# Reworking a minibinder against RsfS

The target is ribosomal silencing factor RsfS, a bacterial protein that binds the large ribosomal subunit and keeps it from joining the small one. The site spans a face of its beta sheet, neighbouring loops and a helical stretch, mixing hydrophobic side chains with charged ones.

Target sequence: MTASAEARETALIAAQAAADKLATDVSILDVSDRLAITDAFVLTSAPNERQVQSIVDAVEESLREHGVKPVRREGVAEGRWVLLDFVDVVVHVQHTEERAYYALERLWKDCPVIPFTDRDAPPAASAPAPSSDDASDDDRTADAAVDAGPGETDR

Starting binder, 67 residues: SKEEEFEEYVRELRRQGVDEKLIERLIEKFRRNPEILFLVRILMVLIEKGLSLEGIEEFIEIIIESQ

Co-folded model of the target and the binder:
């Protein structure tokens, strides 16, 4: 059994909202073989309670803009371990030092991963690619004393 | 009270068919560390979502092994 397309979309929106608030260790797990009602878990963490709450708020707002509301929230008052239940998707936002987070992760360690890429992640330095770049040629880099260069410019 | 809440969860674990020896270990863990009640609340959510008996017992073992 695999997570539905709708659950995957909801999970990706939630993961991006968390990443926009600088959550760490953002991942999405397909739990549809372990749970009957929920297809995906979004796991996130943050180093302090204020950031945990900021992530919770961002996730709820982003999903509300897509017509999805939680049916249950657990742990919000303490701000150290929060579960947001959107029925086919569950979002965990946990303080990085919380032991409950690590215990829960062990339960899911064999579940498949749904790929997520933060749209704002920095691009890798281009060690090659393509050139194209855009904008370089011979005279201009003279500025580049470094230049003398071979194509070291891109090492 | 927290004790009454925990007793209700134990009754639910018995209804799910959890091994009684494992339940006894969970009860002892709760007596020593009542703060694990939050983990048991998580387990109740997962049971509502259809976690299998094998998964339920696996999570209970994780709780028992926790600090």
């Amino acid at each position: 059994m695999t997570a539905s397309a709708e659950a995957r979309e909801t999970a990706l929106i939630a993961a991006q909202a968390a990443a926009d608030k600088l959550a760490t260790d953002v991942s999405i797990l397909d739990v549809s073989d372990r749970l009957a009602i929920t297809d995906a878990f979004v796991l996130t963490s943050a180093p302090n309670e204020r950031q945990v709450q900021s992530i919770v708020d961002a996730v709820e707002e982003s999903l509300r803009e897509h017509g999805v509301k939680p049916v249950r929230r657990e742990g919000v008052a303490e701000g150290r371990w929060v579960l947001l239940d959107f029925v086919d998707v569950v979002v965990h936002v946990q303080h990085t030092e919380e032991r409950a987070y690590y215990a829960l992760e062990r339960l899911w360690k064999d579940c498949p991963v749904i790929p997520f890429t933060d749209r704002d992640a920095p691009p890798a330095a281009s060690a090659p690619a393509p050139s194209s770049d855009d904008a370089s040629d011979d005279d201009r880099t003279a500025d580049a004393a470094v230049d003398a260069g071979p194509g070291e410019t891109d090492r | 009270s927290k004790e009454e809440e925990f007793e209700e969860y134990v009754r639910e674990l018995r209804r799910q068919g959890v091994d009684e020896k494992l339940i006894e270990r969970l009860i002892e863990k709760f007596r020593r560390n009542p703060e694990i009640l939050f983990l048991v609340r998580i387990l109740m959510v997962l049971i509502e979502k259809g976690l299998s008996l094998e998964g339920i017992e696996e999570f209970i073992e994780i709780i028992i092994e926790s600090q």

Every structure and effect on binding here is computed, a plausible guess rather than a measurement. Each mutant is built on, and compared with, the best design so far, called the incumbent.

## The third helix and the loop beyond

The mutant with histidine in place of Phe38, assessed against the target, shows no real shift in predicted affinity. Phenylalanine only grazes target Glu78, whereas histidine rests against target Trp81 and hydrogen-bonds to it. The added contacts bring no evident benefit, and the starting design remains the incumbent.

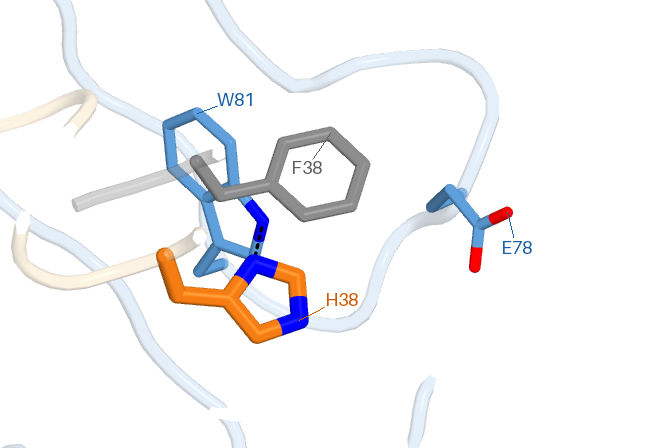
Histidine (orange) in place of Phe38 (gray), with target Glu78 and Trp81 (blue). Here and below, any dashes link polar atoms that lie close in one sampled model; only those that persist from model to model count as bonds in the text.

Tryptophan in place of Glu48 makes little difference to modelled complex formation. A salt bridge to target Arg72 gives way to packing against target Ile37, so one interaction may compensate for the other. The change is not kept.

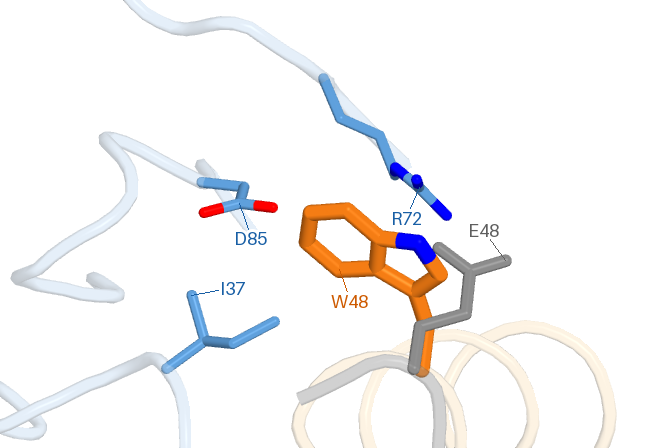
Tryptophan in place of Glu48, with target Ile37, Arg72 and Asp85.

Consider tyrosine in place of Glu48, which is expected to leave binding much as it is. This ring also exchanges the bridge to target Arg72 for contact with target Ile37. The bridge appears replaceable, but neither aromatic offers an advantage, so glutamate stays.

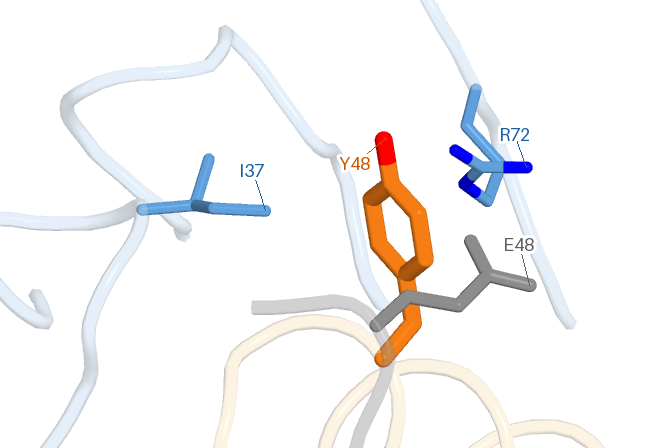
Tyrosine in place of Glu48, with target Ile37 and Arg72.

According to the prediction, tyrosine in place of Leu51 makes the binder no better or worse at holding the target. From the binder's loop, leucine meets target Leu35, and the larger ring also reaches target Arg34 and Trp108. This wider footprint does not displace the incumbent.

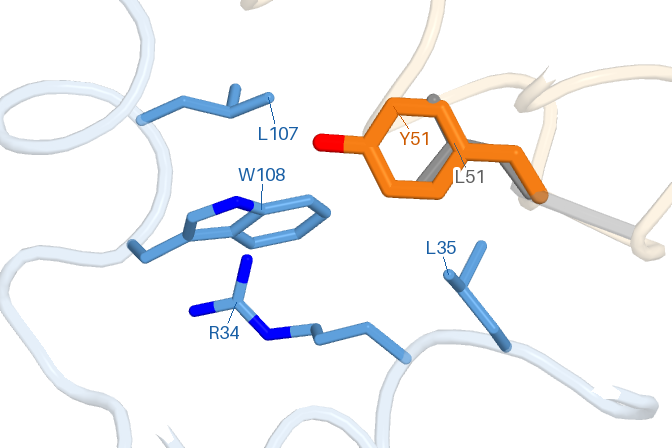
Tyrosine in place of Leu51, the old binder overlaid on the new pose, with target Arg34, Leu35, Leu107 and Trp108.

With arginine in place of Glu48, computed binding is judged about equivalent to the incumbent's. The salt bridge becomes a close contact between two positive side chains, the new arginine and target Arg72. Tolerance of even a charge reversal suggests that this position contributes little.

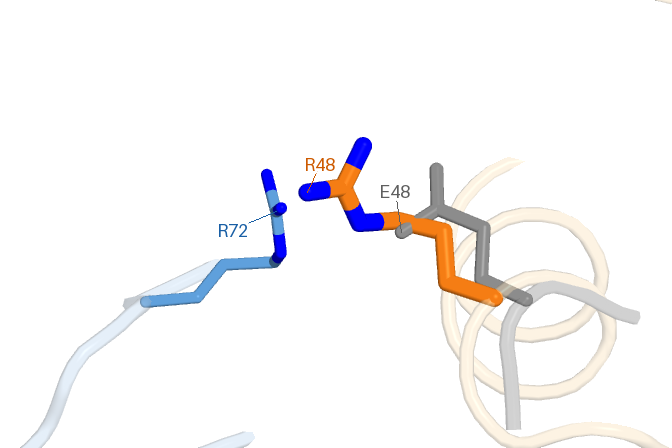
Arginine in place of Glu48, with target Arg72.

The mutant carrying tyrosine in place of Val45 has essentially unchanged predicted affinity. Valine sits against Arg72 and Leu83 on the target's sheet. Tyrosine keeps both, extends to target Asp85 and Val90, and hydrogen-bonds to that aspartate. There seems to be room for a ring but no reward, and valine stays.

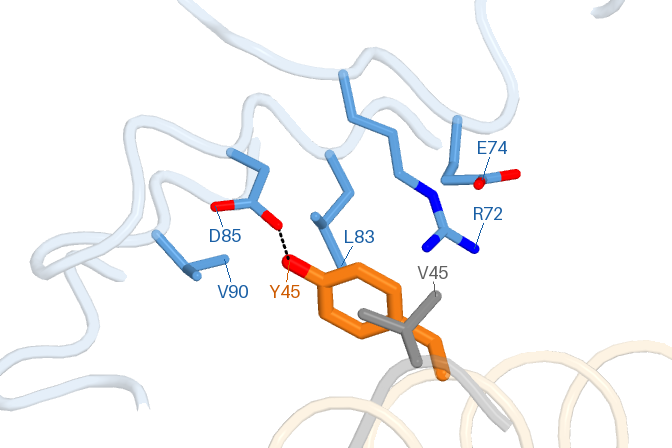
Tyrosine in place of Val45, with target Arg72, Leu83, Asp85 and Val90.

## The fourth helix and the turn before it

Serine in place of Phe59 has little consequence for modelled complex formation. The ring lies against target Leu104 and Leu107, while serine scarcely reaches the latter. New packing elsewhere, including binder Ile42 against target Leu104, may offset the missing hydrophobic surface. The incumbent stands.

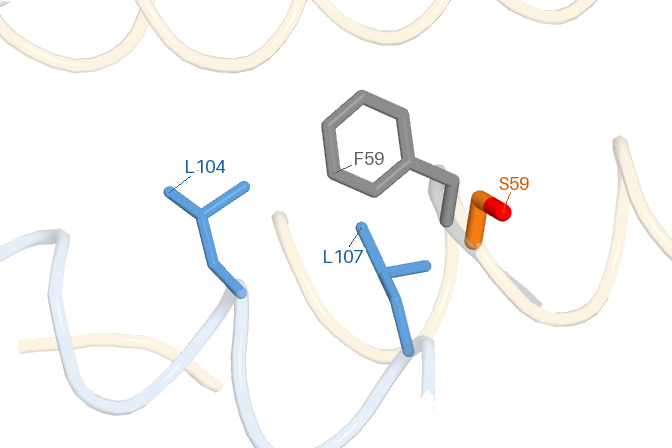
Serine in place of Phe59, with target Leu104 and Leu107.

Consider isoleucine in place of Gly50, which is predicted to worsen binding. Neither residue does more than brush the target loop around Arg34, but neighbouring binder Lys49 loses its backbone hydrogen bond to target Ala36. Glycine may permit a turn that a branched residue strains, and it is retained.

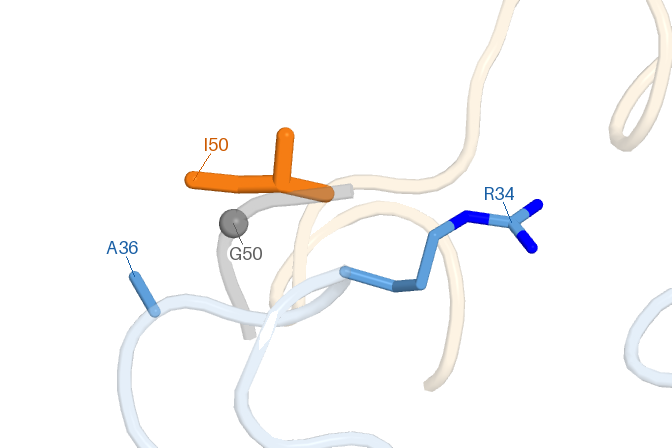
Isoleucine in place of Gly50, with target Arg34 and Ala36.

## Around target Asp85

By the prediction, valine in place of Lys49 makes the binder worse at holding the target. At the end of the third helix, lysine forms a salt bridge with target Asp85 and hydrogen-bonds to target Thr38 and the backbone of target Val87. Valine preserves the backbone pairing with target Ala36 and Ile37 but loses those other polar links, which probably explains the decline.

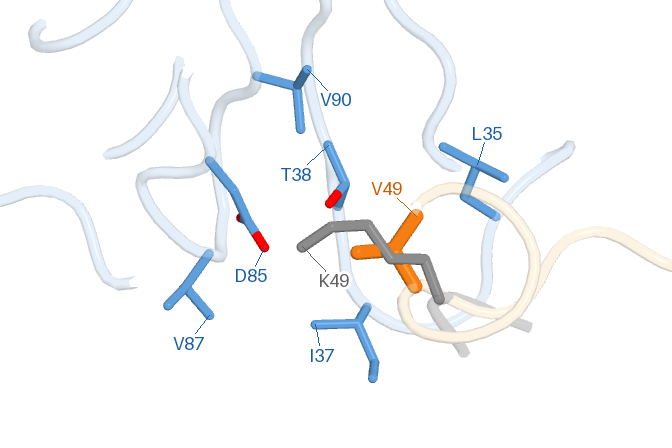
Valine in place of Lys49, with target Ile37, Thr38, Asp85 and Val87.

With aspartate in place of Val45, computed binding is judged worse than the incumbent's. Aspartate gains a salt bridge to target Arg72, yet gives up target Leu83 and brings negative charge close to target Asp85. Repulsion and lost hydrophobic contact plausibly outweigh the bridge.

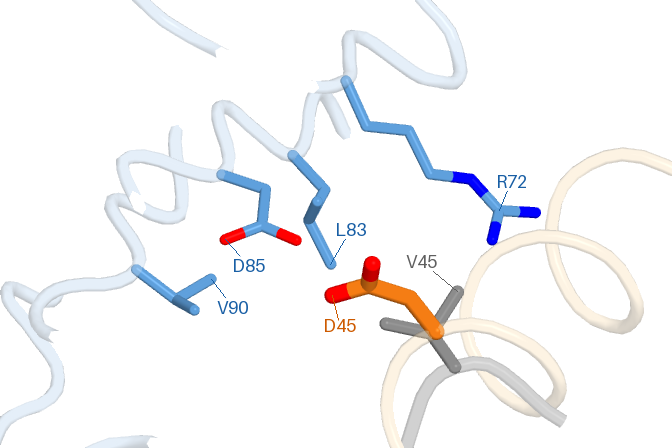
Aspartate in place of Val45, with target Arg72, Leu83 and Asp85.

The mutant with glutamate in place of Lys49 shows a loss in predicted affinity. A hydrogen bond to target Thr38 survives, but an acid now faces target Asp85, and the backbone pairing with target Ala36 and Ile37 disappears. Like valine, glutamate points to a need for lysine's long, positive side chain. The starting design is still the incumbent.

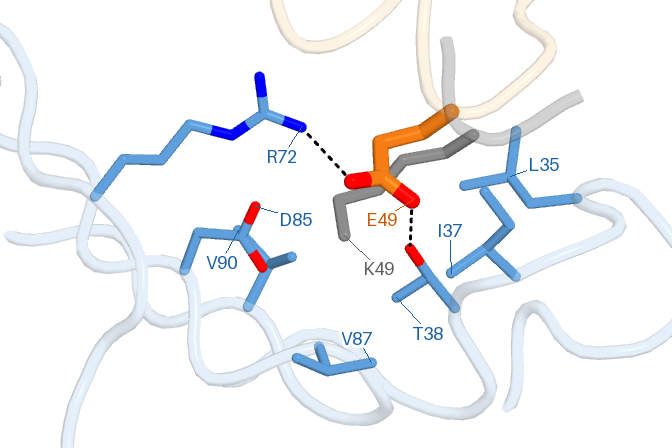
Glutamate in place of Lys49, with target Ile37, Thr38 and Asp85.

## Across the target's sheet

Lysine in place of Phe38 brings a gain in modelled complex formation. Where phenylalanine hardly engages, lysine lays its hydrocarbon stem against target Trp81 and Tyr102 and forms a salt bridge with target Glu98. Binder Leu39 and Ser66 also meet target Tyr102, and binder Gln67 gains a backbone hydrogen bond to target Tyr101, so the benefit may involve this whole patch. This mutant becomes the incumbent.

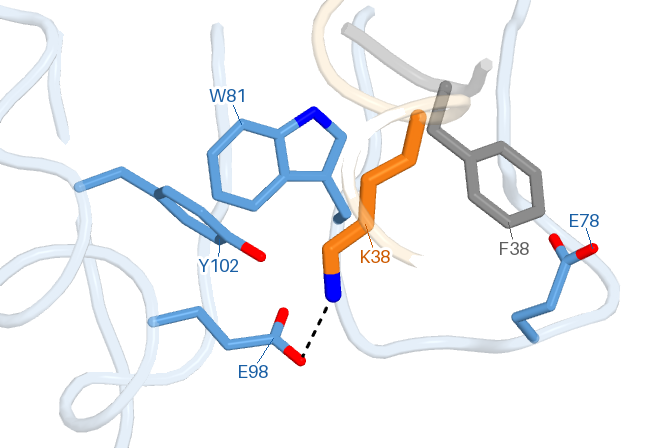
Lysine in place of Phe38, with target Glu78, Trp81, Glu98 and Tyr102.

Consider isoleucine in place of Val45, which is expected to improve binding. In the current incumbent, valine contacts only target Arg72, while isoleucine reaches target Glu74 too. One extra carbon may give a snugger fit without adding charge, although the earlier tyrosine suggests that size alone is insufficient. Ile45 is carried forward alongside Lys38.

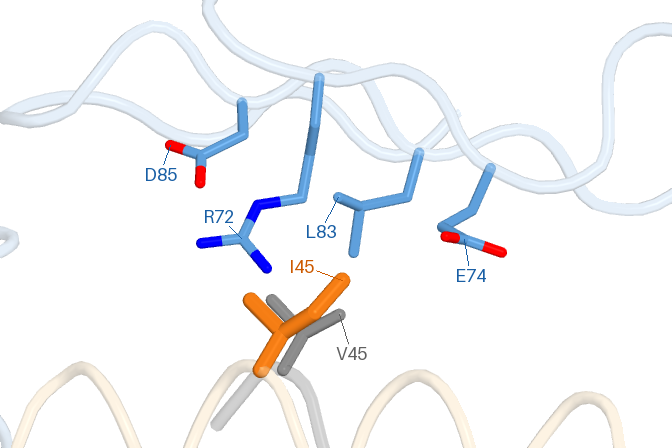
Isoleucine in place of Val45, with target Arg72, Glu74, Leu83 and Asp85.

## The first helix

According to the prediction, alanine in place of Tyr9 leaves the binder about as good at holding the target. Neither side chain makes a lasting contact with RsfS, which fits the lack of effect. Tyrosine is retained.

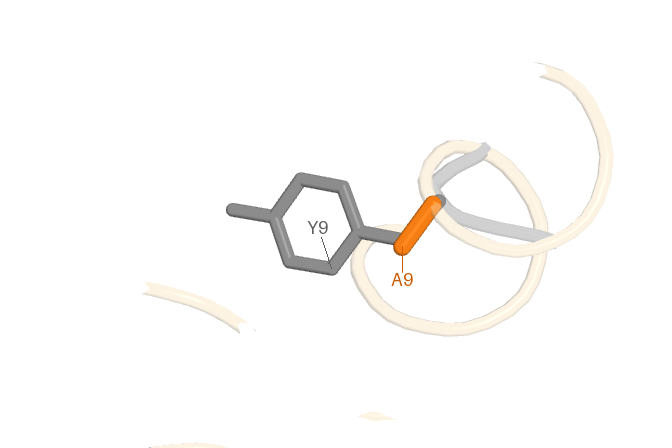
Alanine in place of Tyr9, with no target residue near enough to draw.

## Between the target's sheet and helical stretch

With arginine in place of Lys38, computed binding is judged far worse than the incumbent's. Arginine keeps the contact with target Trp81 and the bridge to target Glu98, but loses target Tyr102. Binder Lys49 and Ile62 also slip from target Leu35 and Leu104, respectively. Lysine's slimmer shape may matter along with its charge, though the contacts hardly explain so large a drop.

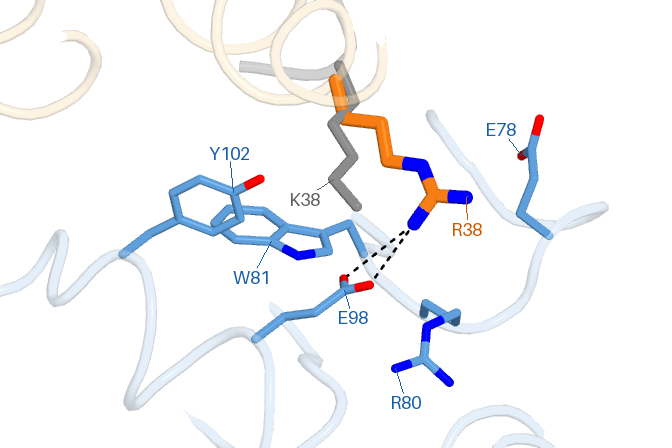
Arginine in place of Lys38, with target Trp81, Glu98 and Tyr102.

The mutant carrying glutamate in place of Ile45 shows a large loss in predicted affinity. It bridges to target Arg72 but places its charge beside target Glu74, where isoleucine simply packs. Binder Lys38 and Leu39 lose target Tyr102, and binder Ile42 loses target Leu83. As with aspartate, a neighbouring acid appears to make this spot unsuitable for negative charge.

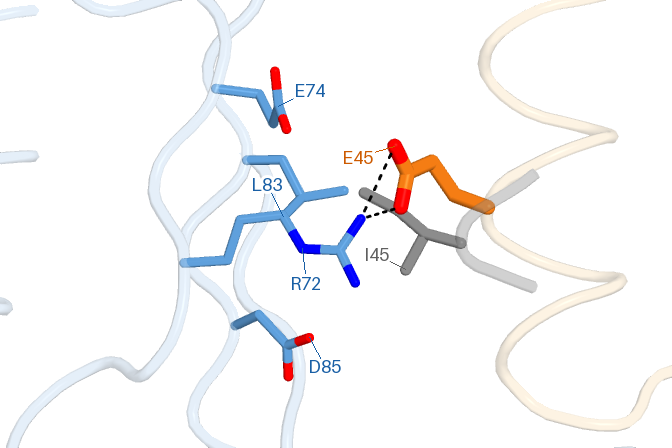
Glutamate in place of Ile45, with target Arg72, Glu74, Leu83 and Asp85.

Isoleucine in place of Lys38 brings a steep loss in modelled complex formation. It only skims target Gly75 and Trp81, with neither the bridge to target Glu98 nor the packing against target Tyr102. A short, branched, uncharged side chain seems unable to span this patch.

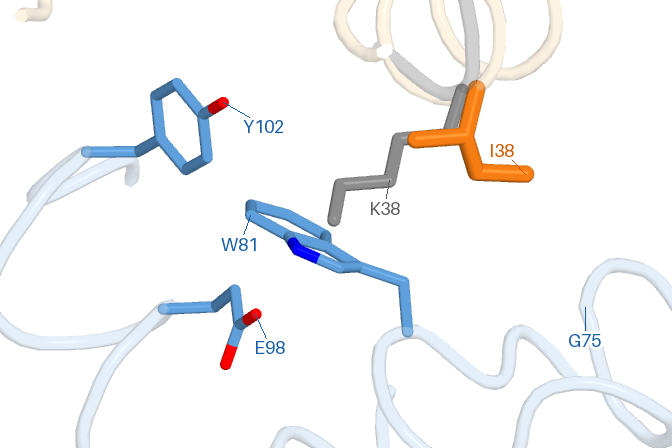
Isoleucine in place of Lys38, with target Gly75, Trp81, Glu98 and Tyr102.

Consider tryptophan in place of Ile62, which is predicted to weaken binding greatly. From the fourth helix, isoleucine nestles among target Leu104, Arg106 and Leu107, whereas tryptophan contacts only target Ala103. Binder Lys38 loses its packing against both target aromatics, Trp81 and Tyr102, and binder Leu39 leaves the latter too. The bulky ring may push the surfaces out of register. The incumbent is unchanged.

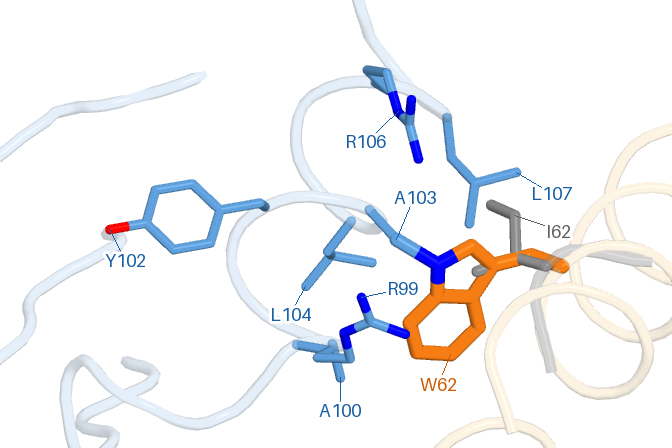
Tryptophan in place of Ile62, with target Tyr102, Ala103, Leu104, Arg106 and Leu107.

By the prediction, valine in place of Leu39 makes the binder neither better nor worse at holding the target. This third-helix position keeps target Trp81 and Tyr102 and adds target Leu104, while binder Lys38 gains a bridge to target Glu78. Either aliphatic residue appears adequate, and leucine stays.

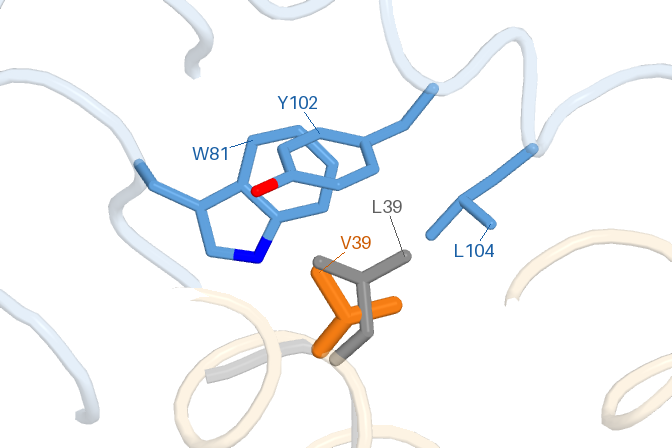
Valine in place of Leu39, with target Trp81, Tyr102 and Leu104.

## The whole interface

The best design carries lysine in place of Phe38 and isoleucine in place of Val45. Its predicted binding is far better than the starting design's, and its interface is modelled with confidence.

Final binder: SKEEEFEEYVRELRRQGVDEKLIERLIEKFRRNPEILKLVRILMILIEKGLSLEGIEEFIEIIIESQ

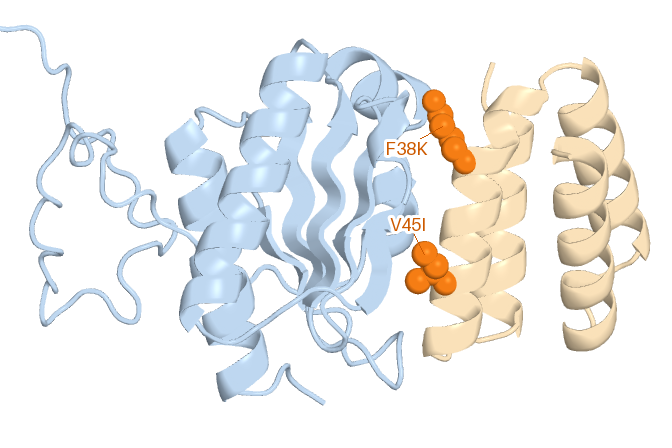
The final complex, with the target pale blue, the binder pale orange and the side chains that differ from the start as orange spheres.

The predictions favor a third helix with a lysine at each end of its contact surface. Binder Lys38 lies against target Trp81 and Tyr102 while pairing with target Glu98. Binder Lys49 pairs with target Asp85 and hydrogen-bonds to the adjacent target loops. Between them, position 45 does best with a medium-sized hydrophobic residue, isoleucine among those tried. Glycine suits the turn at 50, and isoleucine at 62 fits the target's helical stretch. Binder Ile42 and Leu46 add hydrophobic packing, though neither is tested by a change.

Binder positions 9, 39, 48, 51 and 59 tolerate the replacements tried, and extra contacts alone do not ensure a predicted gain. The predictions argue against acids at 45 or 49, valine at 49, a branched residue at 50, a bulky ring at 62, and exchanging Lys38 for isoleucine or even the similarly charged arginine.